The target is an ABM domain-containing protein from Pseudomonadota. Its binding site lies along a helical stretch and the neighbouring strands, where hydrophobic side chains sit beside charged ones. The structures, like the effect of each sequence change, were predicted by computer and not measured.

Target sequence: MIYVVATTKVKPEHRAAYVAGAKDCIAETRKEKGCVAYDLHGSVSDPDTFVFVERWESHDDLAAHRLTPHLKAWRALSGPFKASPTNIEVIIGGEVQKLTS

The starting design was an 87-residue helical minibinder: SRRELNRLNGRYFRFAYAADGLVDEGGLDDDPEARRAQAILLQIARQLARIERLLRRGRDPRRQLRRVRRLLARIAREVARLDRRRQ

Predicted structure:
Amino acid sequence: MIYVVATTKVKPEHRAAYVAGAKDCIAETRKEKGCVAYDLHGSVSDPDTFVFVERWESHDDLAAHRLTPHLKAWRALSGPFKASPTNIEVIIGGEVQKLTS
Amino acid sequence: SRRELNRLNGRYFRFAYAADGLVDEGGLDDDPEARRAQAILLQIARQLARIERLLRRGRDPRRQLRRVRRLLARIAREVARLDRRRQ
């Protein structure tokens, strides 16, 4: 299991376009082999900050994702909306404990 | 060893995301060197996935580890070359 956390600060004037533009990429990515979870989350403490939280079964599934037309289209669309470079954290090899509270 | 695999994973992702940034910023989607770099990154990803499967089964991954190290050396040079071209 591979977790990816991609945090992006967007320009305030492009916030709505960023959110709207992500929907096709999210929908298409969820159809990919090995995509366990893929969604965009908004920060409640900073309305210009958004976080993709992703889970992938394997390295080769994630590598294939990076070559898809919908991800390339998303990067081209969203690039001008970003206030700063996206921060990416990748977590590999941990056992996941599924708990509820 | 698991520690060596973790280090190779870190290097792989650093190069993979750096290459994406260079391709995007330079408009290099159709560039032959950029395509070669992406092909090398895909080979590394396939080998890393294979190593994970071998370790789960208690099998020896040393051949695949050596291949990953060689491919990482290649991608480091390719990414550096792409970075210099964009300047």

On binder helix 1, Asn9 hydrogen-bonded to target His59 and touched Ile92, Tyr12 leaned on His59, and Phe13 sat among His59, Leu62, Val90 and Ile92. Further along, the Ala16 backbone hydrogen-bonded to target Arg66, Tyr17 lay against Arg66 and Ile88, Asp20 formed salt bridges with Arg66 and Arg75, and Asp24 paired with Arg75. From binder helix 2, Gln38 met target Leu67, while Ala45 and Leu48 met His59.

The first mutant, N9M, was expected to bind about as well as the start. Methionine gave up the asparagine's hydrogen bond to target His59 and rested against His59 and Ile92, while binder Tyr12 shifted from His59 to Ala63 and Arg66. The gains and losses may have cancelled, and the change was not kept.

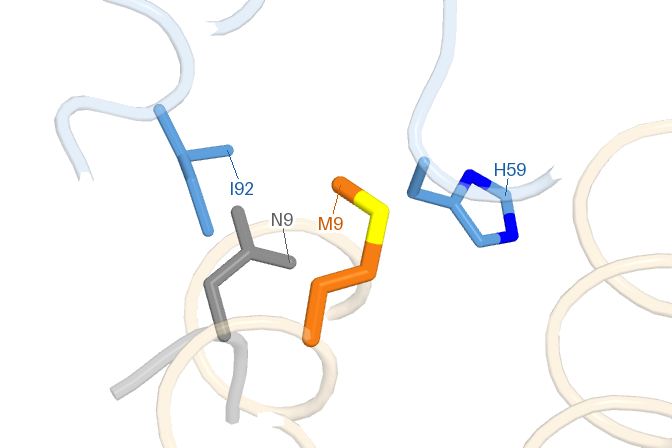
N9M beside target His59 and Ile92, with the old side chain in gray, the new one in orange and target residues in blue. Dashes in these pictures mark polar contacts in a single prediction; the text follows the consensus of the predictions, so the two can differ.

N6Y together with L42F gave a predicted stronger binder. On helix 2, Leu42 had only grazed target Ala63, whereas phenylalanine covered Ala63 and Ala64, whose small side chains plausibly leave room for a ring. Binder Gln38 also gained a hydrogen bond to target Arg66. Position 6 made no lasting contact before or after, although the two changes were not tested separately. This became the best design so far.

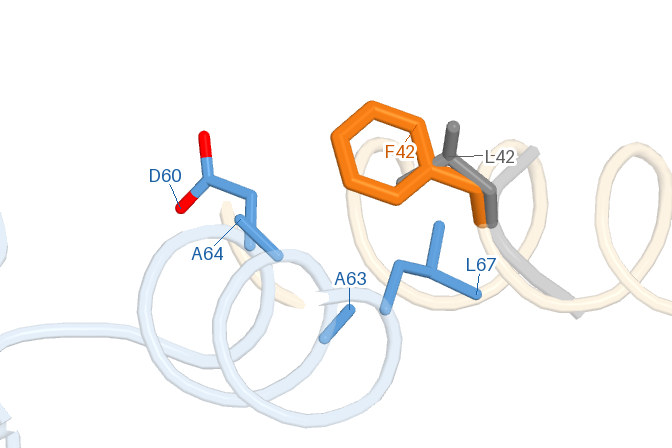
L42F with target Asp60, Ala63, Ala64 and Leu67.

On that background, N9M again left the expected binding essentially unchanged. Methionine made the same trade at target His59, and binder Tyr6 now reached Ile92 and Gly93. However, binder Phe13 lost touch with Ile92, Ala16 lost its hydrogen bond to Arg66, and Gln38 left Leu67. Asn9 stayed.

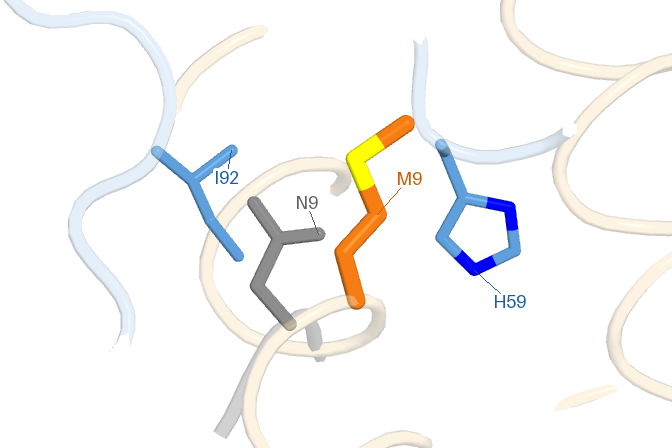
N9M next to target His59 and Ile92.

The mutant carrying F42N, R46H and L48H was expected to be a much weaker binder than the best design so far. Asn42 lost the ring's contacts with target Ala63 and Ala64, and His46 lost the arginine's faint contact with Asp60. His48 added a hydrogen bond to target His59, but that did not rescue the set. Losing hydrophobic surface at position 42 was a plausible cause, and all three changes were dropped.

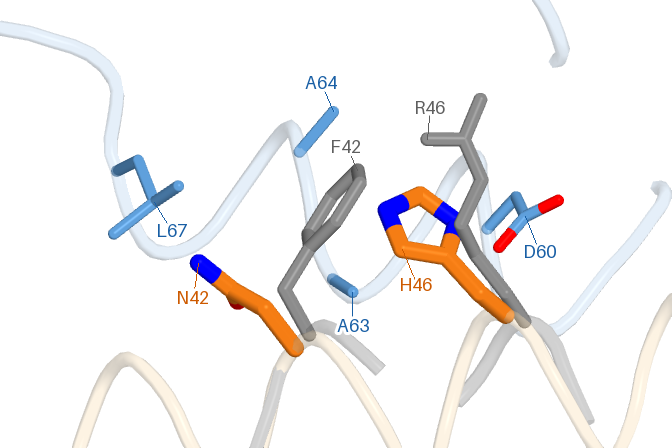
F42N and R46H with target Asp60, Ala63, Ala64 and Leu67.

D24N alone produced a predicted weaker binder. Binder Asp24 had lain against target Arg75 in a salt bridge, while asparagine only brushed Lys72 and Arg75. Because the two side chains are nearly the same size, this was a fairly clean hint that the negative charge mattered beside this basic patch. Asp24 was retained.

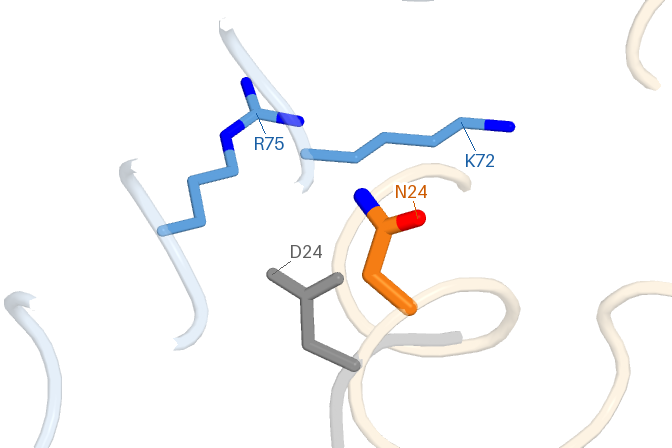
D24N near target Lys72 and Arg75.

Combining A16D, L41Q and R46T weakened the expected binding sharply. Binder Ala16 had hydrogen-bonded to target Arg66 through its backbone, and Leu41 and Arg46 had made glancing contact with Arg66 and Asp60, respectively. The mutant could not be placed reliably on the target, so there were no new contacts to interpret. Aspartate may have crowded the spot that alanine occupied, but that was only a guess, and the set was discarded.

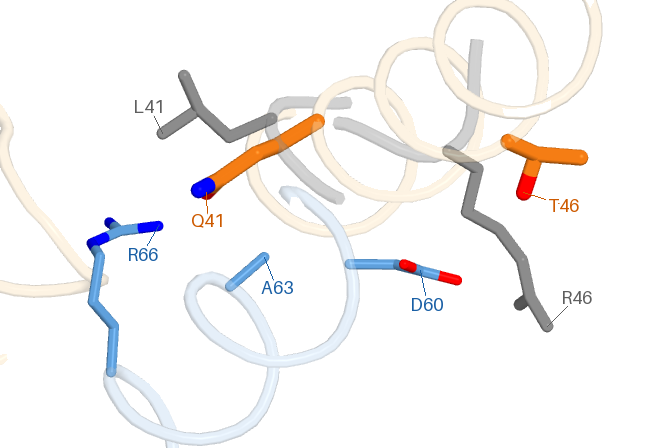
L41Q and R46T laid onto the earlier design's pose, with target Asp60, Ala63 and Arg66.

A much weaker binder was also predicted for A16G, F42H and A49E, again without a trustworthy pose. Glycine tends to destabilise helices, histidine is more polar than the phenylalanine that had covered target Ala63 and Ala64, and binder Ala49 had sat close to target Asp60, which could repel a glutamate. Any of these might have contributed, and none was kept.

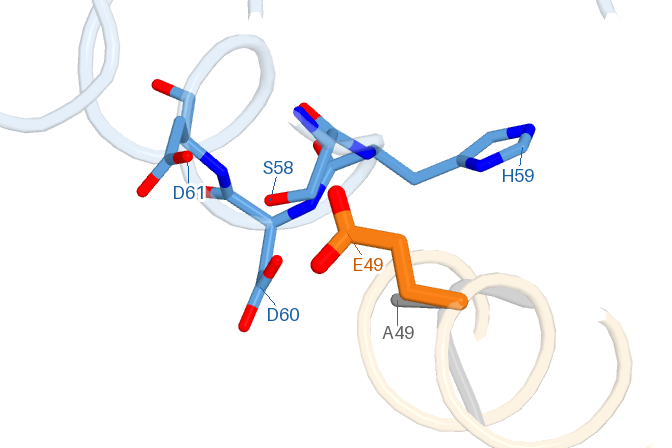
A49E laid onto the earlier design's pose, with target Ser58, His59, Asp60 and Asp61.

With D24R and L48Y, the design was expected to bind far more weakly. Its position on the target became uncertain. Replacing the acidic partner of target Arg75 with another arginine probably caused repulsion, in line with the D24N result, though the bulkier Tyr48 might also have fitted poorly against target His59. The pair was rejected.

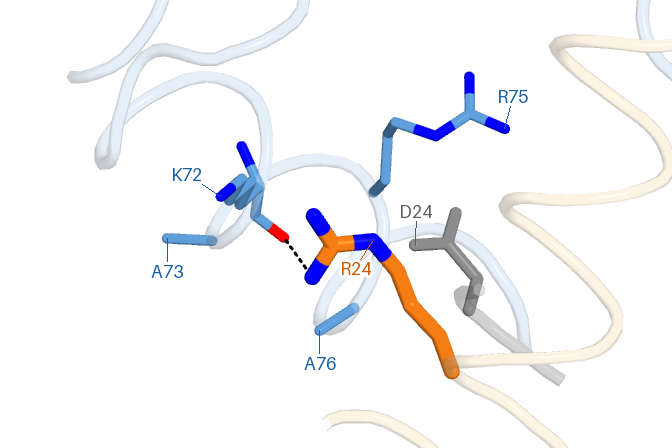
D24R with target Lys72, Ala73, Arg75 and Ala76.

N9M, Q38E and F42I together yielded a predicted stronger binder. Met9 lay against target His59 and Ile92, and binder Tyr6 settled onto Ile92 and Gly93. Glu38 turned the glutamine's hydrogen bond with target Arg66 into a salt bridge, and Ile42 contacted Leu67 in place of Ala63 and Ala64. Since N9M had twice been neutral alone, the helix 2 changes or the combination seemed the likelier source of the gain. All three were carried forward in the new best design so far.

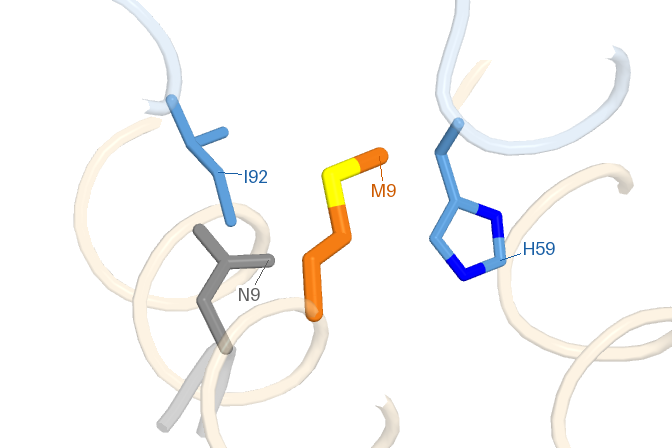
N9M against target His59 and Ile92.

F13E was expected to make the binder stronger still. Binder Phe13 had touched target Ile2, His59, Leu62, Val90 and Ile92. Glutamate kept only His59 and Val90, but it added a hydrogen bond to His59, which had lost such a partner when Asn9 was replaced. Meanwhile binder Leu41 closed onto target Arg66 and Leu48 eased away from His59. Satisfying the histidine may have been worth more than the ring's broad hydrophobic contact. This mutant became the best design so far.

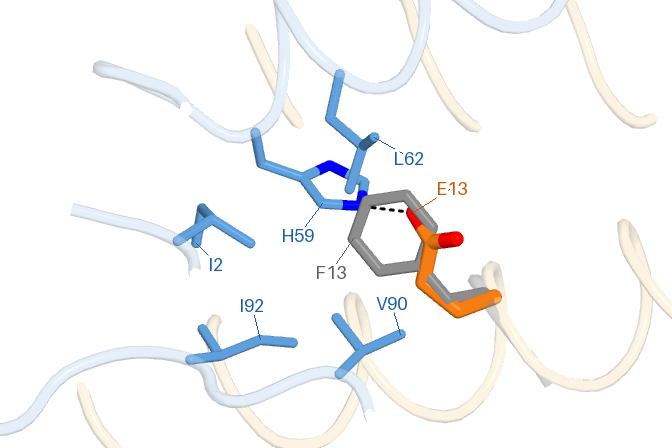
F13E among target Ile2, His59, Leu62, Val90 and Ile92.

Predicted binding fell steeply with Y12W, E38D and L48F. Trp12 kept the tyrosine's contacts with target His59 and Ala63 and added Arg66, and Phe48 pressed against His59. The shorter Asp38, however, touched Leu67 and no longer paired with Arg66, which binder Leu41 also left. The lost salt bridge or crowding by the larger rings could have been responsible, and the changes were abandoned.

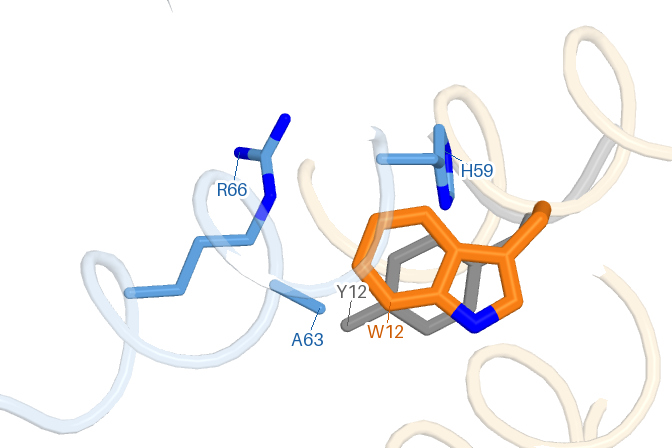
Y12W with target His59, Ala63 and Arg66.

D20E plus I42L made for a predicted weaker binder. Binder Asp20 had formed salt bridges with both target Arg66 and Arg75, but the longer glutamate kept only the bridge to Arg66. Leu42 scarcely reached target Leu67, and binder Glu38 switched from Arg66 to Lys72 as Glu13 picked up Arg66. Even these conservative changes rearranged the charge pairing, which suggested that length and branching mattered. Neither was kept.

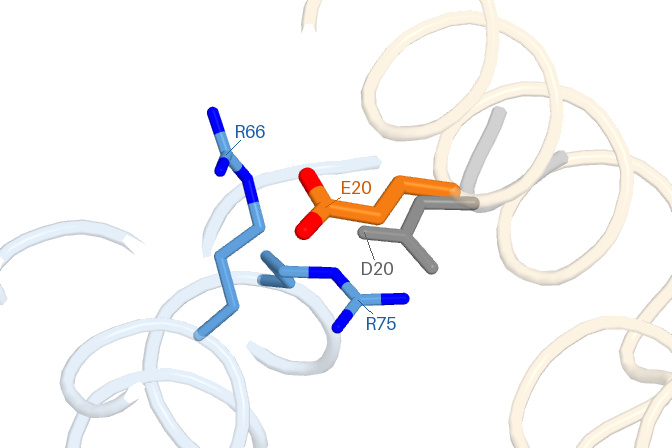
D20E beside target Arg66 and Arg75.

Y12V by itself was expected to give a far weaker binder. Binder Tyr12 had rested on target His59 and Ala63, and with valine no dependable pose emerged. Valine was probably too short to fill that space, and its branched shape is also less favourable in a helix. Tyr12 stayed.

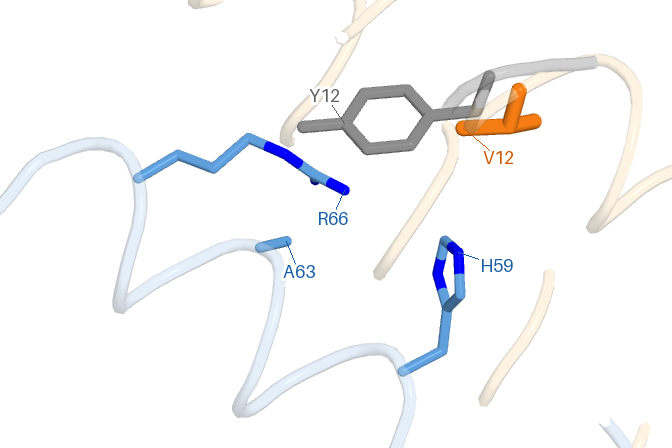
Y12V near target His59, Ala63 and Arg66.

For M9N, A45W and L48T, the prediction was a much weaker binder, with no clear placement on the target. Binder Met9 had contacted target His59 and Ile92, while Ala45 and Leu48 had lightly touched Ala63 and His59, respectively. Earlier designs had tolerated Asn9, so a clash from the large Trp45 seemed more likely, perhaps compounded by Thr48. The set was dropped.

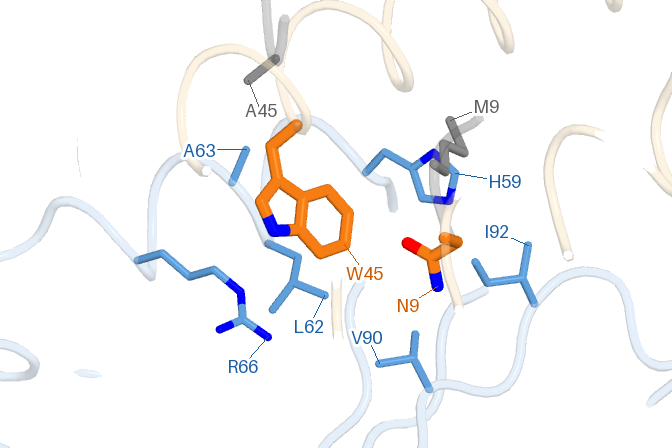
A45W and M9N with target His59, Leu62, Ala63, Arg66, Val90 and Ile92.

The mutant with M9Y, E38Y and I40E was likewise expected to bind much more weakly. Tyr9 kept the methionine's partners, and position 40 made no lasting target contact either way. Tyr38 lay on target Leu67 without the salt bridge to Arg66, and binder Tyr12 left His59 and Ala63 to hydrogen-bond with Arg66. New contacts from binder Glu13 and Tyr17 to that arginine apparently did not compensate, and nothing was carried forward.

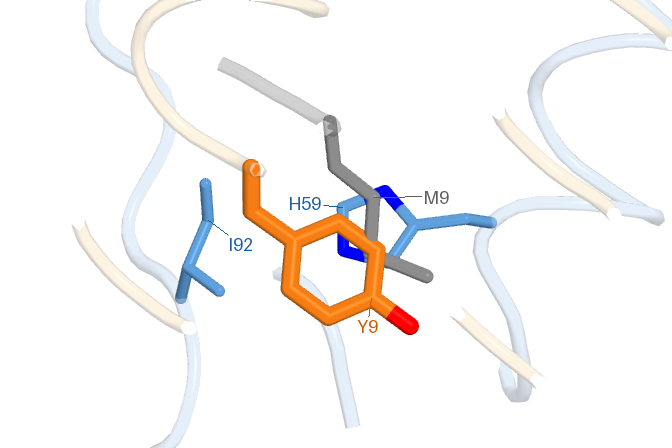
M9Y beside target His59 and Ile92.

E38K led to a predicted weaker binder. Lysine lost the salt bridge to target Arg66 and found no stable partner, and binder Leu41 also came off Arg66. Binder Glu13 paired with that arginine and Glu25 with target Lys82, without making up the difference. As a single change, this supported the value of Glu38, which was retained.

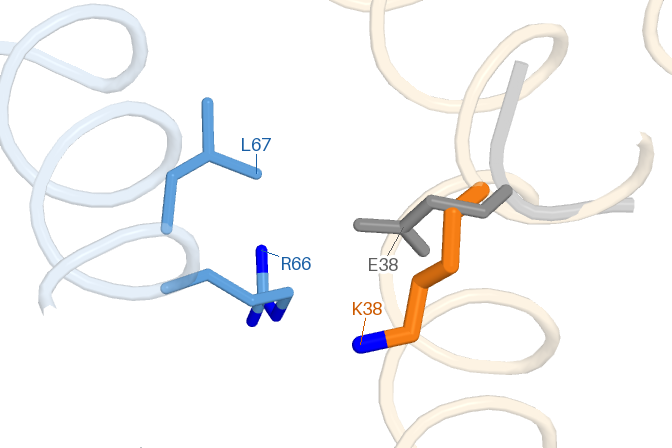
E38K with target Arg66 and Leu67.

V68A was expected to be neither a stronger nor a weaker binder. This position, on binder helix 3, had no steady contact with the target as either valine or alanine, which probably explained the indifference. Val68 remained.

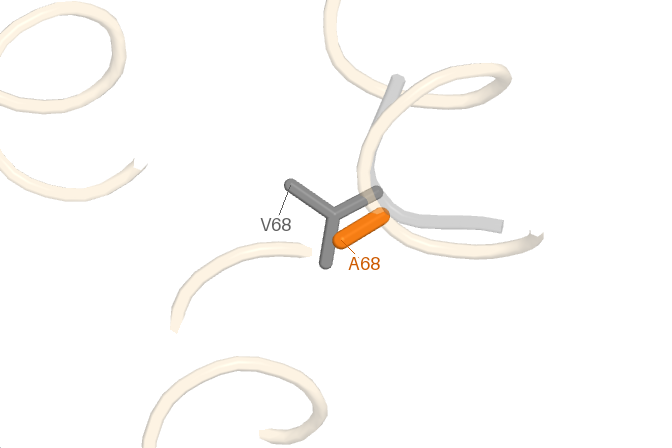
V68A, with no target residue close enough to be drawn.

The best design overall was the one obtained with F13E, which carried N6Y, N9M, F13E, Q38E and L42I relative to the start. It was expected to be a much stronger binder than the starting design, and its interface was predicted with confidence.

Final sequence: SRRELYRLMGRYERFAYAADGLVDEGGLDDDPEARRAEAILIQIARQLARIERLLRRGRDPRRQLRRVRRLLARIAREVARLDRRRQ

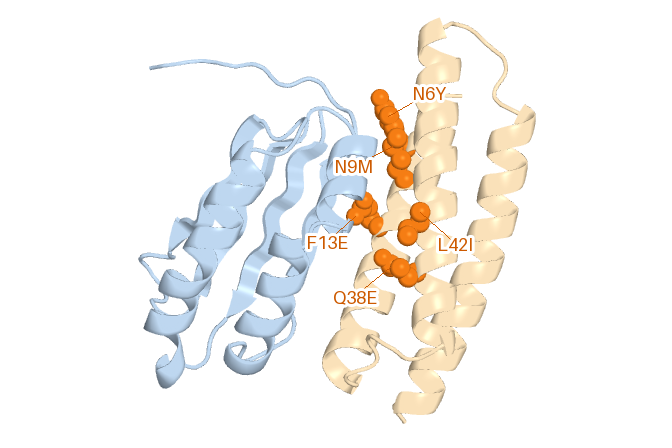
The whole final complex, with the target in pale blue, the binder in pale orange and the side chains that differ from the start as orange spheres.

The predictions favoured a binder that met target Arg66 and Arg75 with acids of suitable reach: Asp20 between the two arginines, Asp24 at Arg75 and Glu38 at Arg66. Around target His59, they favoured the ring of binder Tyr12 and a hydrogen-bonding Glu13. Single changes supported the choices at binder positions 12, 13, 24 and 38. Hydrophobic contacts completed the interface, with less certain individual value: binder Tyr6 and Met9 on target Ile92, Tyr17 on Ile88, Leu41 along Arg66 and Ile42 on Leu67.

The things to avoid, by these predictions, were neutralising or reversing the binder's acids that faced the arginines and shrinking Tyr12 to valine. Mutants with several changes also cautioned, less firmly, against altering the length of Asp20 or Glu38, making position 42 polar, or replacing Leu48 or the small alanines at binder positions 16, 45 and 49.